# Redesigning a minibinder for 3,4-dihydroxy-2-butanone 4-phosphate synthase

The target is 3,4-dihydroxy-2-butanone 4-phosphate synthase from a Thermoplasmatota archaeon.

Target sequence: MYEEFESIIERLEDGDFVMVYDADEREDEVDLVTPSEKITPQKIRTLRRDAGGLICVTVPPETWKKLKMPYLSDLLEECADEHSLLLEMKADDIPYDERSTFSLTVNHRDTFTGITDIDRSLTIQRFAKLGSEIDEHSTEEAQKMFGDEFRSPGHVFLLNATEGLVSEREGHTELTTALLKLTELYPSMTICEMLSDQGDSLDEEQAKEYGKENDIPIIEGKKIKEELKDKDV

Starting binder: NKEIIKALKQIRKELNEIAFDNYWKKWDVYKKFKDDEAGKKIMKIFYENFRIYNDLAFEIEELIKAVFKADQ

In silico complex, binder last:
């Protein structure tokens, strides 16, 4: 179910779900996505039940740079001298990408287990709120603010969106972050891969049927890139 | 119909906002007054309010789904 791009933007500003399909040569997968700033326990339940993949939260470059939040792969490489297992496990053979965007995992300190629909929504909502305020603070102040509220490791997976976004990397992390840059929202997207009942990725036709049944539009990564060409994102 | 769904979505949004406002007020009290007996009572009130509005938001979510399905 394809809609006009402006309608997609309006849905996102209202906190509604969108499906983002990366068709051609990358993962051939659909992510169910919603703005982190607008997250609720009901939306986490929808991600858990209807998408079923890993619930991740994109971190815009200005946020992870200010905080000096590391890529997980870099952190693991830095530790390899003391943990020889990490040297043996280096991810140098990823078939569709040179580098994972995984960063830290976090829980808000006021969650219980951290994994429930409520707890993950609390963590994500607070992450987006603090992230939106970070430009007002020094790196040291921002790090203190985050440390006062979050602990690591946790149950919410942060993804560092590549600087330059879709100009540098065309993954769902960059596509969804860039999409939100066209809104007035803090550009962190909560994303979850959609899986089929047969244990594979949900295909485009299944995604269209899901969208029709639930009033959730689908947009291709190609369309997102086209709309960004004349914009400074 | 579409107007009913729009109204229900607005109600759900407002319920969630109230729920989160209460939850984060509980956190604010915790940071300053977690060991104080009055502070503990205030935290309990905020948490109970959070639970009420969170539960209502889930009920509205189910109603939205039901209305949308009936309209198809």
């Amino acid at each position: 179910m394809y809609e006009e791009f402006e309608s997609i933007i309006e849905r996102l500003e209202d906190g509604d779900f969108v499906m983002v399909y990366d068709a051609d040569e990358r993962e051939d997968e659909v992510d169910l996505v919603t703005p982190s700033e607008k997250i609720t326990p009901q939306k986490i339940r929808t991600l858990r039940r209807d998408a079923g993949g890993l619930i991740c939260v994109t971190v815009p470059p200005e946020t992870w740079k200010k905080l000096k939040m590391p890529y997980l792969s870099d952190l693991l490489e830095e530790c390899a001298d003391e943990h020889s297992l990490l040297l043996e496990m280096k991810a140098d053979d990823i078939p569709y990408d040179e580098r994972s965007t995984f960063s830290l995992t976090v829980n808000h300190r006021d969650t219980f287990t951290g994994i429930t629909d409520i707890d993950r929504s609390l963590t994500i909502q607070r992450f987006a709120k603090l992230g939106s305020e970070i430009d007002e603070h020094s790196t040291e102040e921002a790090q203190k603010m985050f440390g006062d509220e979050f602990r690591s490791p946790g149950h919410v997976f942060l993804l560092n969106a590549t600087e330059g976004l879709v100009s540098e990397r065309e993954g769902h992390t960059e596509l969804t972050t860039a999409l939100l840059k066209l809104t007035e929202l803090y550009p962190s997207m909560t994303i979850c891969e959609m899986l089929s009942d047969q244990g594979d990725s949900l295909d485009e036709e299944q995604a269209k049927e899901y969208g029709k049944e639930n009033d959730i539009p689908i947009i291709e990564g190609k369309k997102i890139k086209e709309e960004l060409k004349d914009k400074d994102v | 119909n579409k107007e009913i769904i729009k109204a229900l979505k607005q109600i759900r949004k407002e319920l969630n906002e109230i729920a989160f406002d209460n939850y984060w007020k509980k956190w604010d009290v915790y940071k300053k007054f977690k060991d104080d007996e009055a502070g503990k009572k205030i935290m309990k009130i905020f948490y109970e309010n959070f639970r009420i509005y969170n539960d209502l938001a889930f009920e509205i979510e189910e109603l939205i789904k039901a209305v949308f399905k009936a309209d198809q």

All structures and binding effects described here are computed, not measured.

## F50E+A57Q+F58V

Does F50E+A57Q+F58V hold the target more firmly than the starting design? No, far less firmly, the prediction says.

In the starting binder's second helix, F50 rests against target I118, A57 grazes target Q42, and F58 covers target P41, Q42 and R45. The mutant cannot be placed reliably, so its contacts are unknown. Losing both aromatic rings plausibly removes useful nonpolar surface.

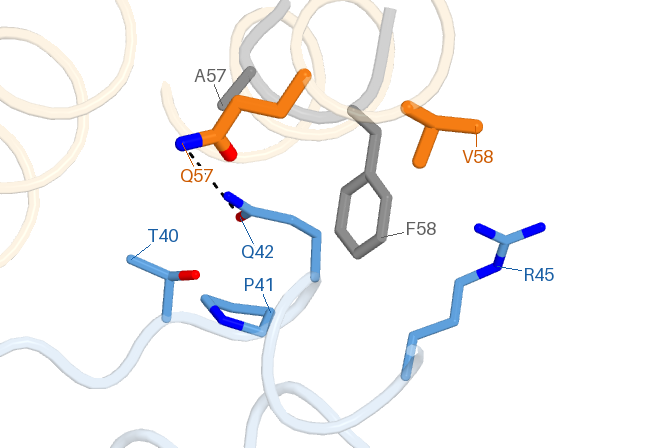
F58V and A57Q near target T40, P41, Q42 and R45, with old side chains gray, new ones orange and target residues blue. Dashes in these pictures mark polar contacts in a single prediction; the discussion ignores those that don't recur across predictions.

## R12N+K34G

Would you keep R12N+K34G or drop it? Keep it: predicted binding improves, making this the running best.

In the binder's first helix, R12 has no stable contact, while N12 just brushes target Q42. Loop position 34 engages the target as neither lysine nor glycine. Elsewhere, binder N54 settles against target I118. These small shifts do not clearly explain the gain.

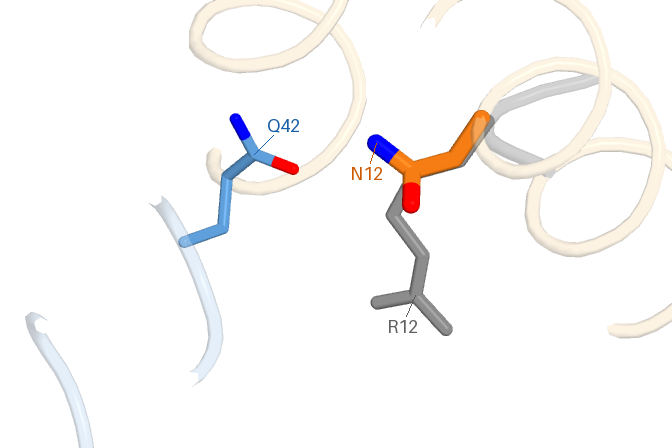
R12N beside target Q42.

## R51F+A57L+E61L

True or false: R51F+A57L+E61L costs the binder some of its grip. True, and the predicted loss is large.

Beforehand, binder R51 grazes target I118, while binder A57 and E61 meet target Q42. No dependable binding position emerges for the mutant. All three new side chains are hydrophobic, and leucines may be poor neighbors for the polar amide of Q42.

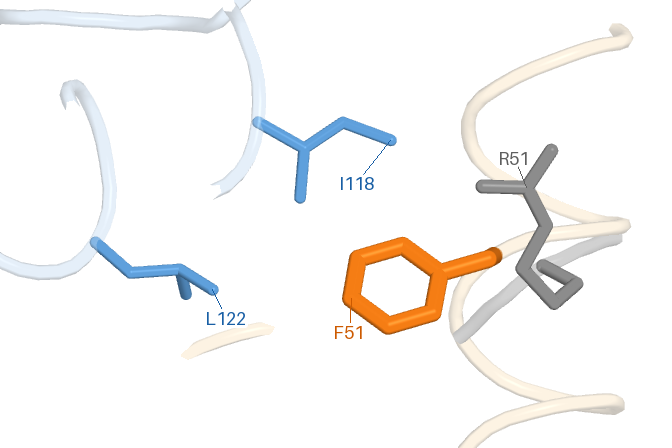
R51F near target I118 and L122, with the mutant laid onto the earlier design's pose.

## F20V+K31L+E61K

Is the target bound more firmly with F20V+K31L+E61K than with the running best? No, far less firmly in the model.

Binder F20, in the first helix, lies against target T40, P41, L122 and Q125, a patch valine is probably too small to fill. K31L removes a positive charge near target R126, while E61K adds one by target Q42. With the mutant's placement uncertain, blaming F20V remains an inference.

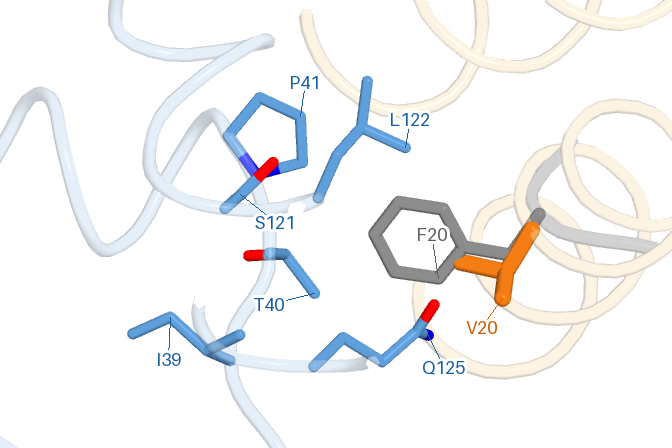
F20V near target T40, P41, L122 and Q125, with the mutant laid onto the earlier design's pose.

## F58T+K65Y+Q72W

Should F58T+K65Y+Q72W stay or go? It should go, as predicted binding suffers badly.

Binder T58 trades the ring's broad coverage for a hydrogen bond to target Q42. K65Y removes a charge near target R45 and R49, but the tyrosine only skims target N214. At the binder's tip, Q72W forfeits a hydrogen bond to the backbone of target K212. A new salt bridge from binder K31 to target E149 apparently cannot compensate.

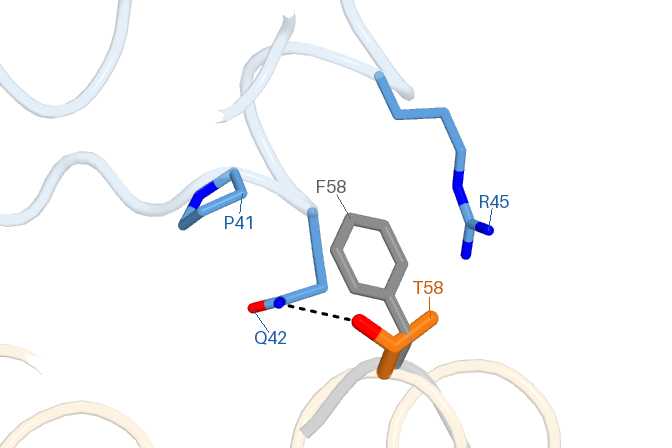
F58T beside target P41, Q42 and R45.

## A7K+Y23M+F58T

Is it true that A7K+Y23M+F58T weakens binding? Yes, binding is predicted to fall.

Binder position 7 makes no lasting contact either way, and T58 again hydrogen-bonds to target Q42. Binder Y23 touches target L122 and D110, hydrogen-bonding to the latter's backbone, but methionine retains only L122. Neighboring binder W24 also loses its hold on target H108 and its hydrogen bond to Q125. A flexible methionine may support this patch less well than a ring.

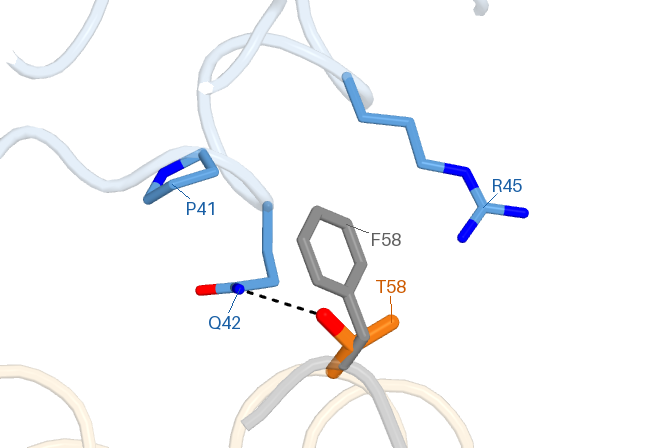
F58T with target P41, Q42 and R45.

## K31N+A57S+F58Q

I'm curious: does K31N+A57S+F58Q grip more firmly than the running best? No, the computed grip is much weaker.

K31N removes the like-charge pairing with target R126, and binder S57 grazes target Q42 as alanine did. Binder Q58 keeps contact with Q42 but gives up target P41 and R45. Hydrogen bonding to Q42 shifts from binder N16 to N54. The reduced coverage may outweigh any electrostatic relief.

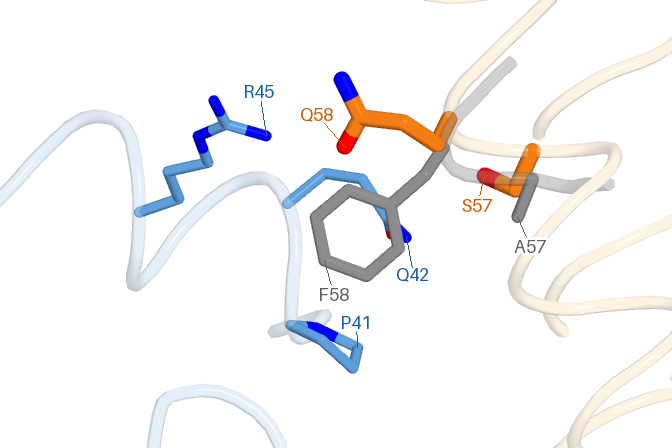
F58Q and A57S near target P41, Q42 and R45.

## K9Q+F58Y+F68Q

Is K9Q+F58Y+F68Q one to keep or drop? Drop it, since modelled binding declines.

Binder Y58 preserves phenylalanine's contacts, and K9Q gives up only glancing ones with target D16 and D215. The larger change is near the end of the second helix: F68 lies across target E213, N214 and D215, whereas glutamine merely brushes N214. Binder Q72 also loses its hydrogen bond to target K212, suggesting that the ring steadies this end.

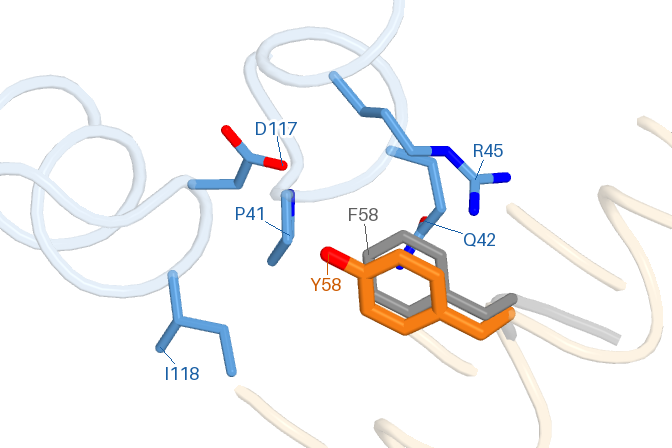
F58Y near target P41, Q42, R45 and I118.

## F58T+E61Y+E62D

True or false: F58T+E61Y+E62D sacrifices binding. False: it gains predicted binding and becomes the running best.

Binder T58 touches and hydrogen-bonds to target Q42. Binder Y61 keeps glutamate's contact with Q42 and adds a hydrogen bond to target T46, while the shorter D62 preserves the salt bridge to target R45. Binder N54 leaves target I118 to bond with Q42, K9 pairs with target D16, and K65 no longer sits near the target's arginines.

F58T also appears in two losing mutants, so its company evidently matters. Perhaps the new ring at 61 makes up for the one removed at 58.

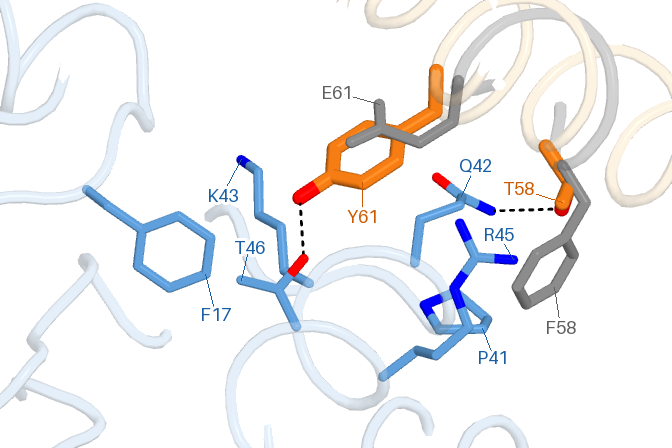
E61Y and F58T near target P41, Q42, R45 and T46.

## Y30K+A38E+G39A

Would Y30K+A38E+G39A leave the target held more firmly than the running best does? Yes, more firmly by prediction, and it takes over as the running best.

Binder Y30 has no stable partner, but lysine forms a salt bridge to target D110, which already pairs with binder K26. Positions 38 and 39 remain out of contact, though alanine may stabilize the second helix better than glycine. Either effect could contribute, and the gain comes despite binder F20 slipping off target T40.

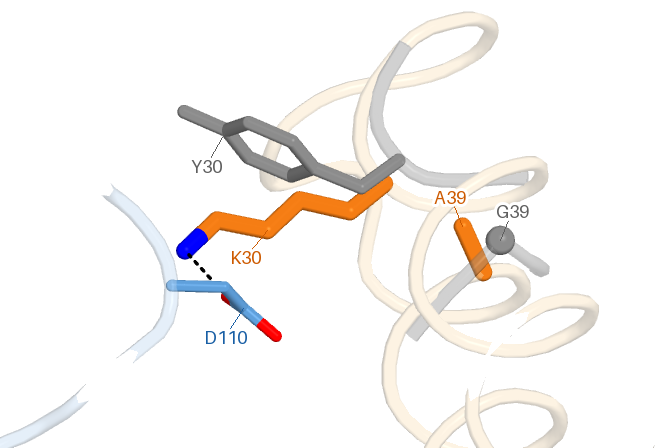
Y30K and G39A, shown with target D110.

## K26R+W27F+F50L

Would you retain K26R+W27F+F50L or discard it? Discard it; binding is expected to suffer.

Binder R26 keeps the salt bridge to target D110, and F27 touches target H108, D110 and E149 just as tryptophan does. Binder L50, however, loses target I118, although N54 moves in against it. The lost ring at 50 is a reasonable suspect, but the smaller ring at 27 could also matter.

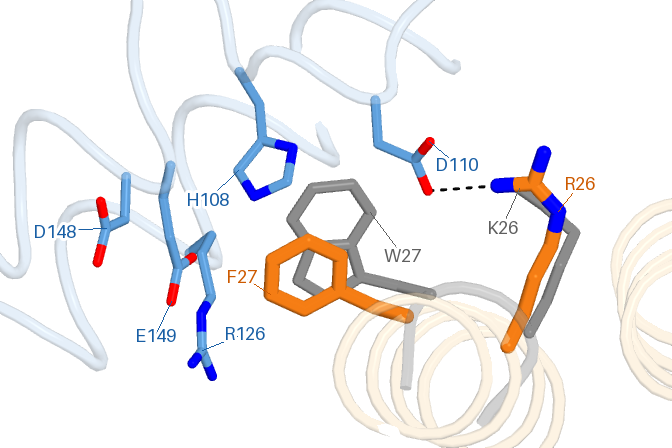
W27F and K26R near target H108, D110 and E149.

## N16G+Y23D+F50I

True or false: some binding is lost with N16G+Y23D+F50I. True, and by prediction a great deal.

N16G removes a hydrogen bond to target Q42 and most contact with target T40. Binder D23 still touches target L122 but loses tyrosine's hydrogen bonds to target D110, whose negative charge may repel it. Binder I50 retains target I118. The disruption spreads along the first helix, with F20 leaving target P41 and L122, and W24 leaving target H108.

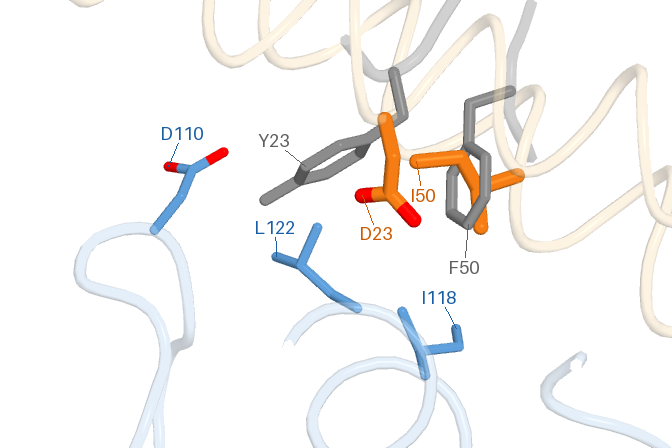
Y23D and F50I near target D110, I118 and L122.

## K26Y+A57L+Y61D

What do you think: does K26Y+A57L+Y61D bind more firmly than the running best? No, it is predicted to bind far less firmly.

K26Y exchanges a salt bridge to target D110 for a faint touch, and binder L57 only grazes target Q42. Binder D61 gains a salt bridge to target R45 but loses the hydrogen bond to target T46. Binder N16 and W24 also lose their hydrogen bonds. One new charge pair seems unable to repay such widespread losses.

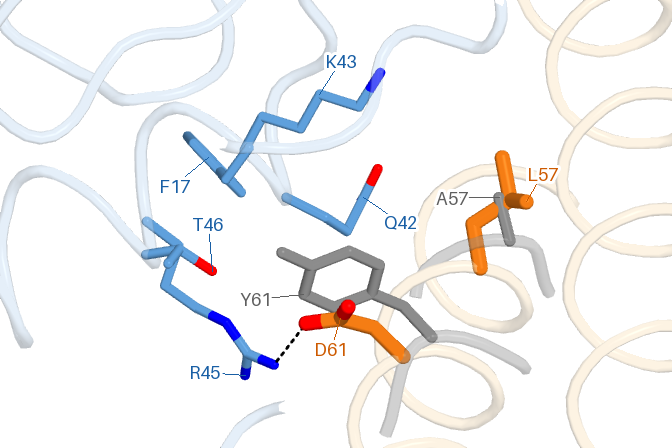
Y61D and A57L near target Q42, R45 and T46.

## K30F+F50W+R51K

Keep K30F+F50W+R51K, or drop it? Drop it, because computed binding weakens.

K30F removes a salt bridge to target D110 and supplies nothing in its place. Binder W50 still lies against target I118, while R51K loses a slight touch there. Binder F20 and W27 lose target P41 and E149, respectively. The result fits a preference for lysine over a ring at 30, without isolating it.

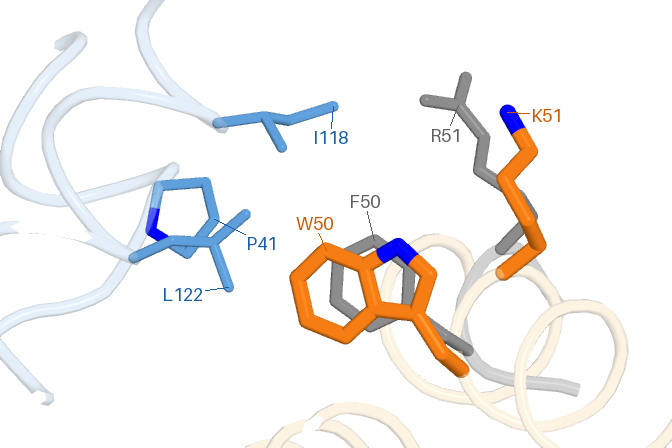
F50W and R51K near target P41, I118 and L122.

## K13D+Y23F

Is it true that K13D+Y23F costs binding? No, predicted binding holds about level, and the running best is unchanged.

K13D removes a positive charge near target K38. Binder F23 lacks tyrosine's hydrogen bonds to target D110 but rests against both D110 and L122. Since the mutants with methionine or aspartate here fare worse, the ring may matter more than its hydroxyl, although K13D could be masking a loss.

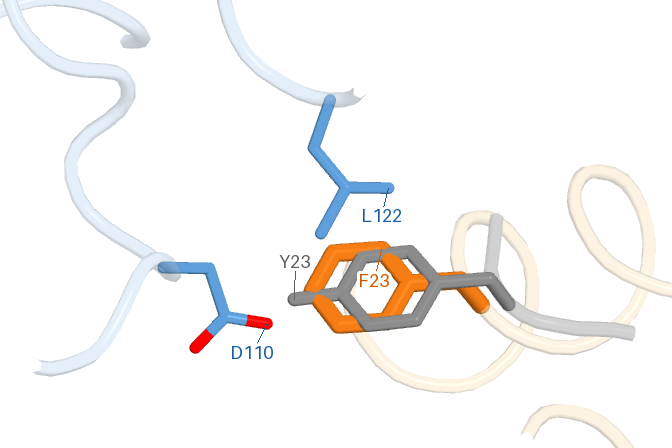
Y23F beside target D110 and L122.

## The resulting design and what the target wants

The overall best carries R12N+K34G, F58T+E61Y+E62D and Y30K+A38E+G39A. It is predicted to bind far better than the start, with a confidently modelled interface.

Final binder: NKEIIKALKQINKELNEIAFDNYWKKWDVKKKFGDDEEAKKIMKIFYENFRIYNDLATEIYDLIKAVFKADQ

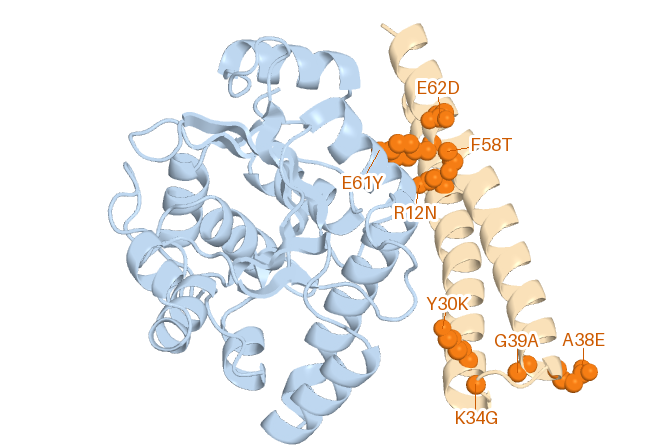
The whole final complex, with the target pale blue, the binder pale orange and side chains that differ from the start as orange spheres.

Because the replacements come in groups, individual preferences are inferences. On the binder's first helix, the predictions favor aromatics at 20, 23, 24 and 27, covering the target surface around P41, L122, Q125 and H108. They also favor positive side chains at 26 and 30 for target D110, and asparagine at 16 for target Q42.

On the second helix, they favor F50 against target I118, hydrogen-bonding N54 and T58 at target Q42, Y61 reaching target T46, and an acid at 62 for target R45. Binder F68 and Q72 appear to secure the far end against target residues 212 to 215.

The predictions discourage shrinking binder F20 or F68, removing the ring at 23, replacing the lysines that face target D110 with aromatics, and enlarging binder A57. They favor giving up the ring at 58 only in suitable company, here Y61 and D62.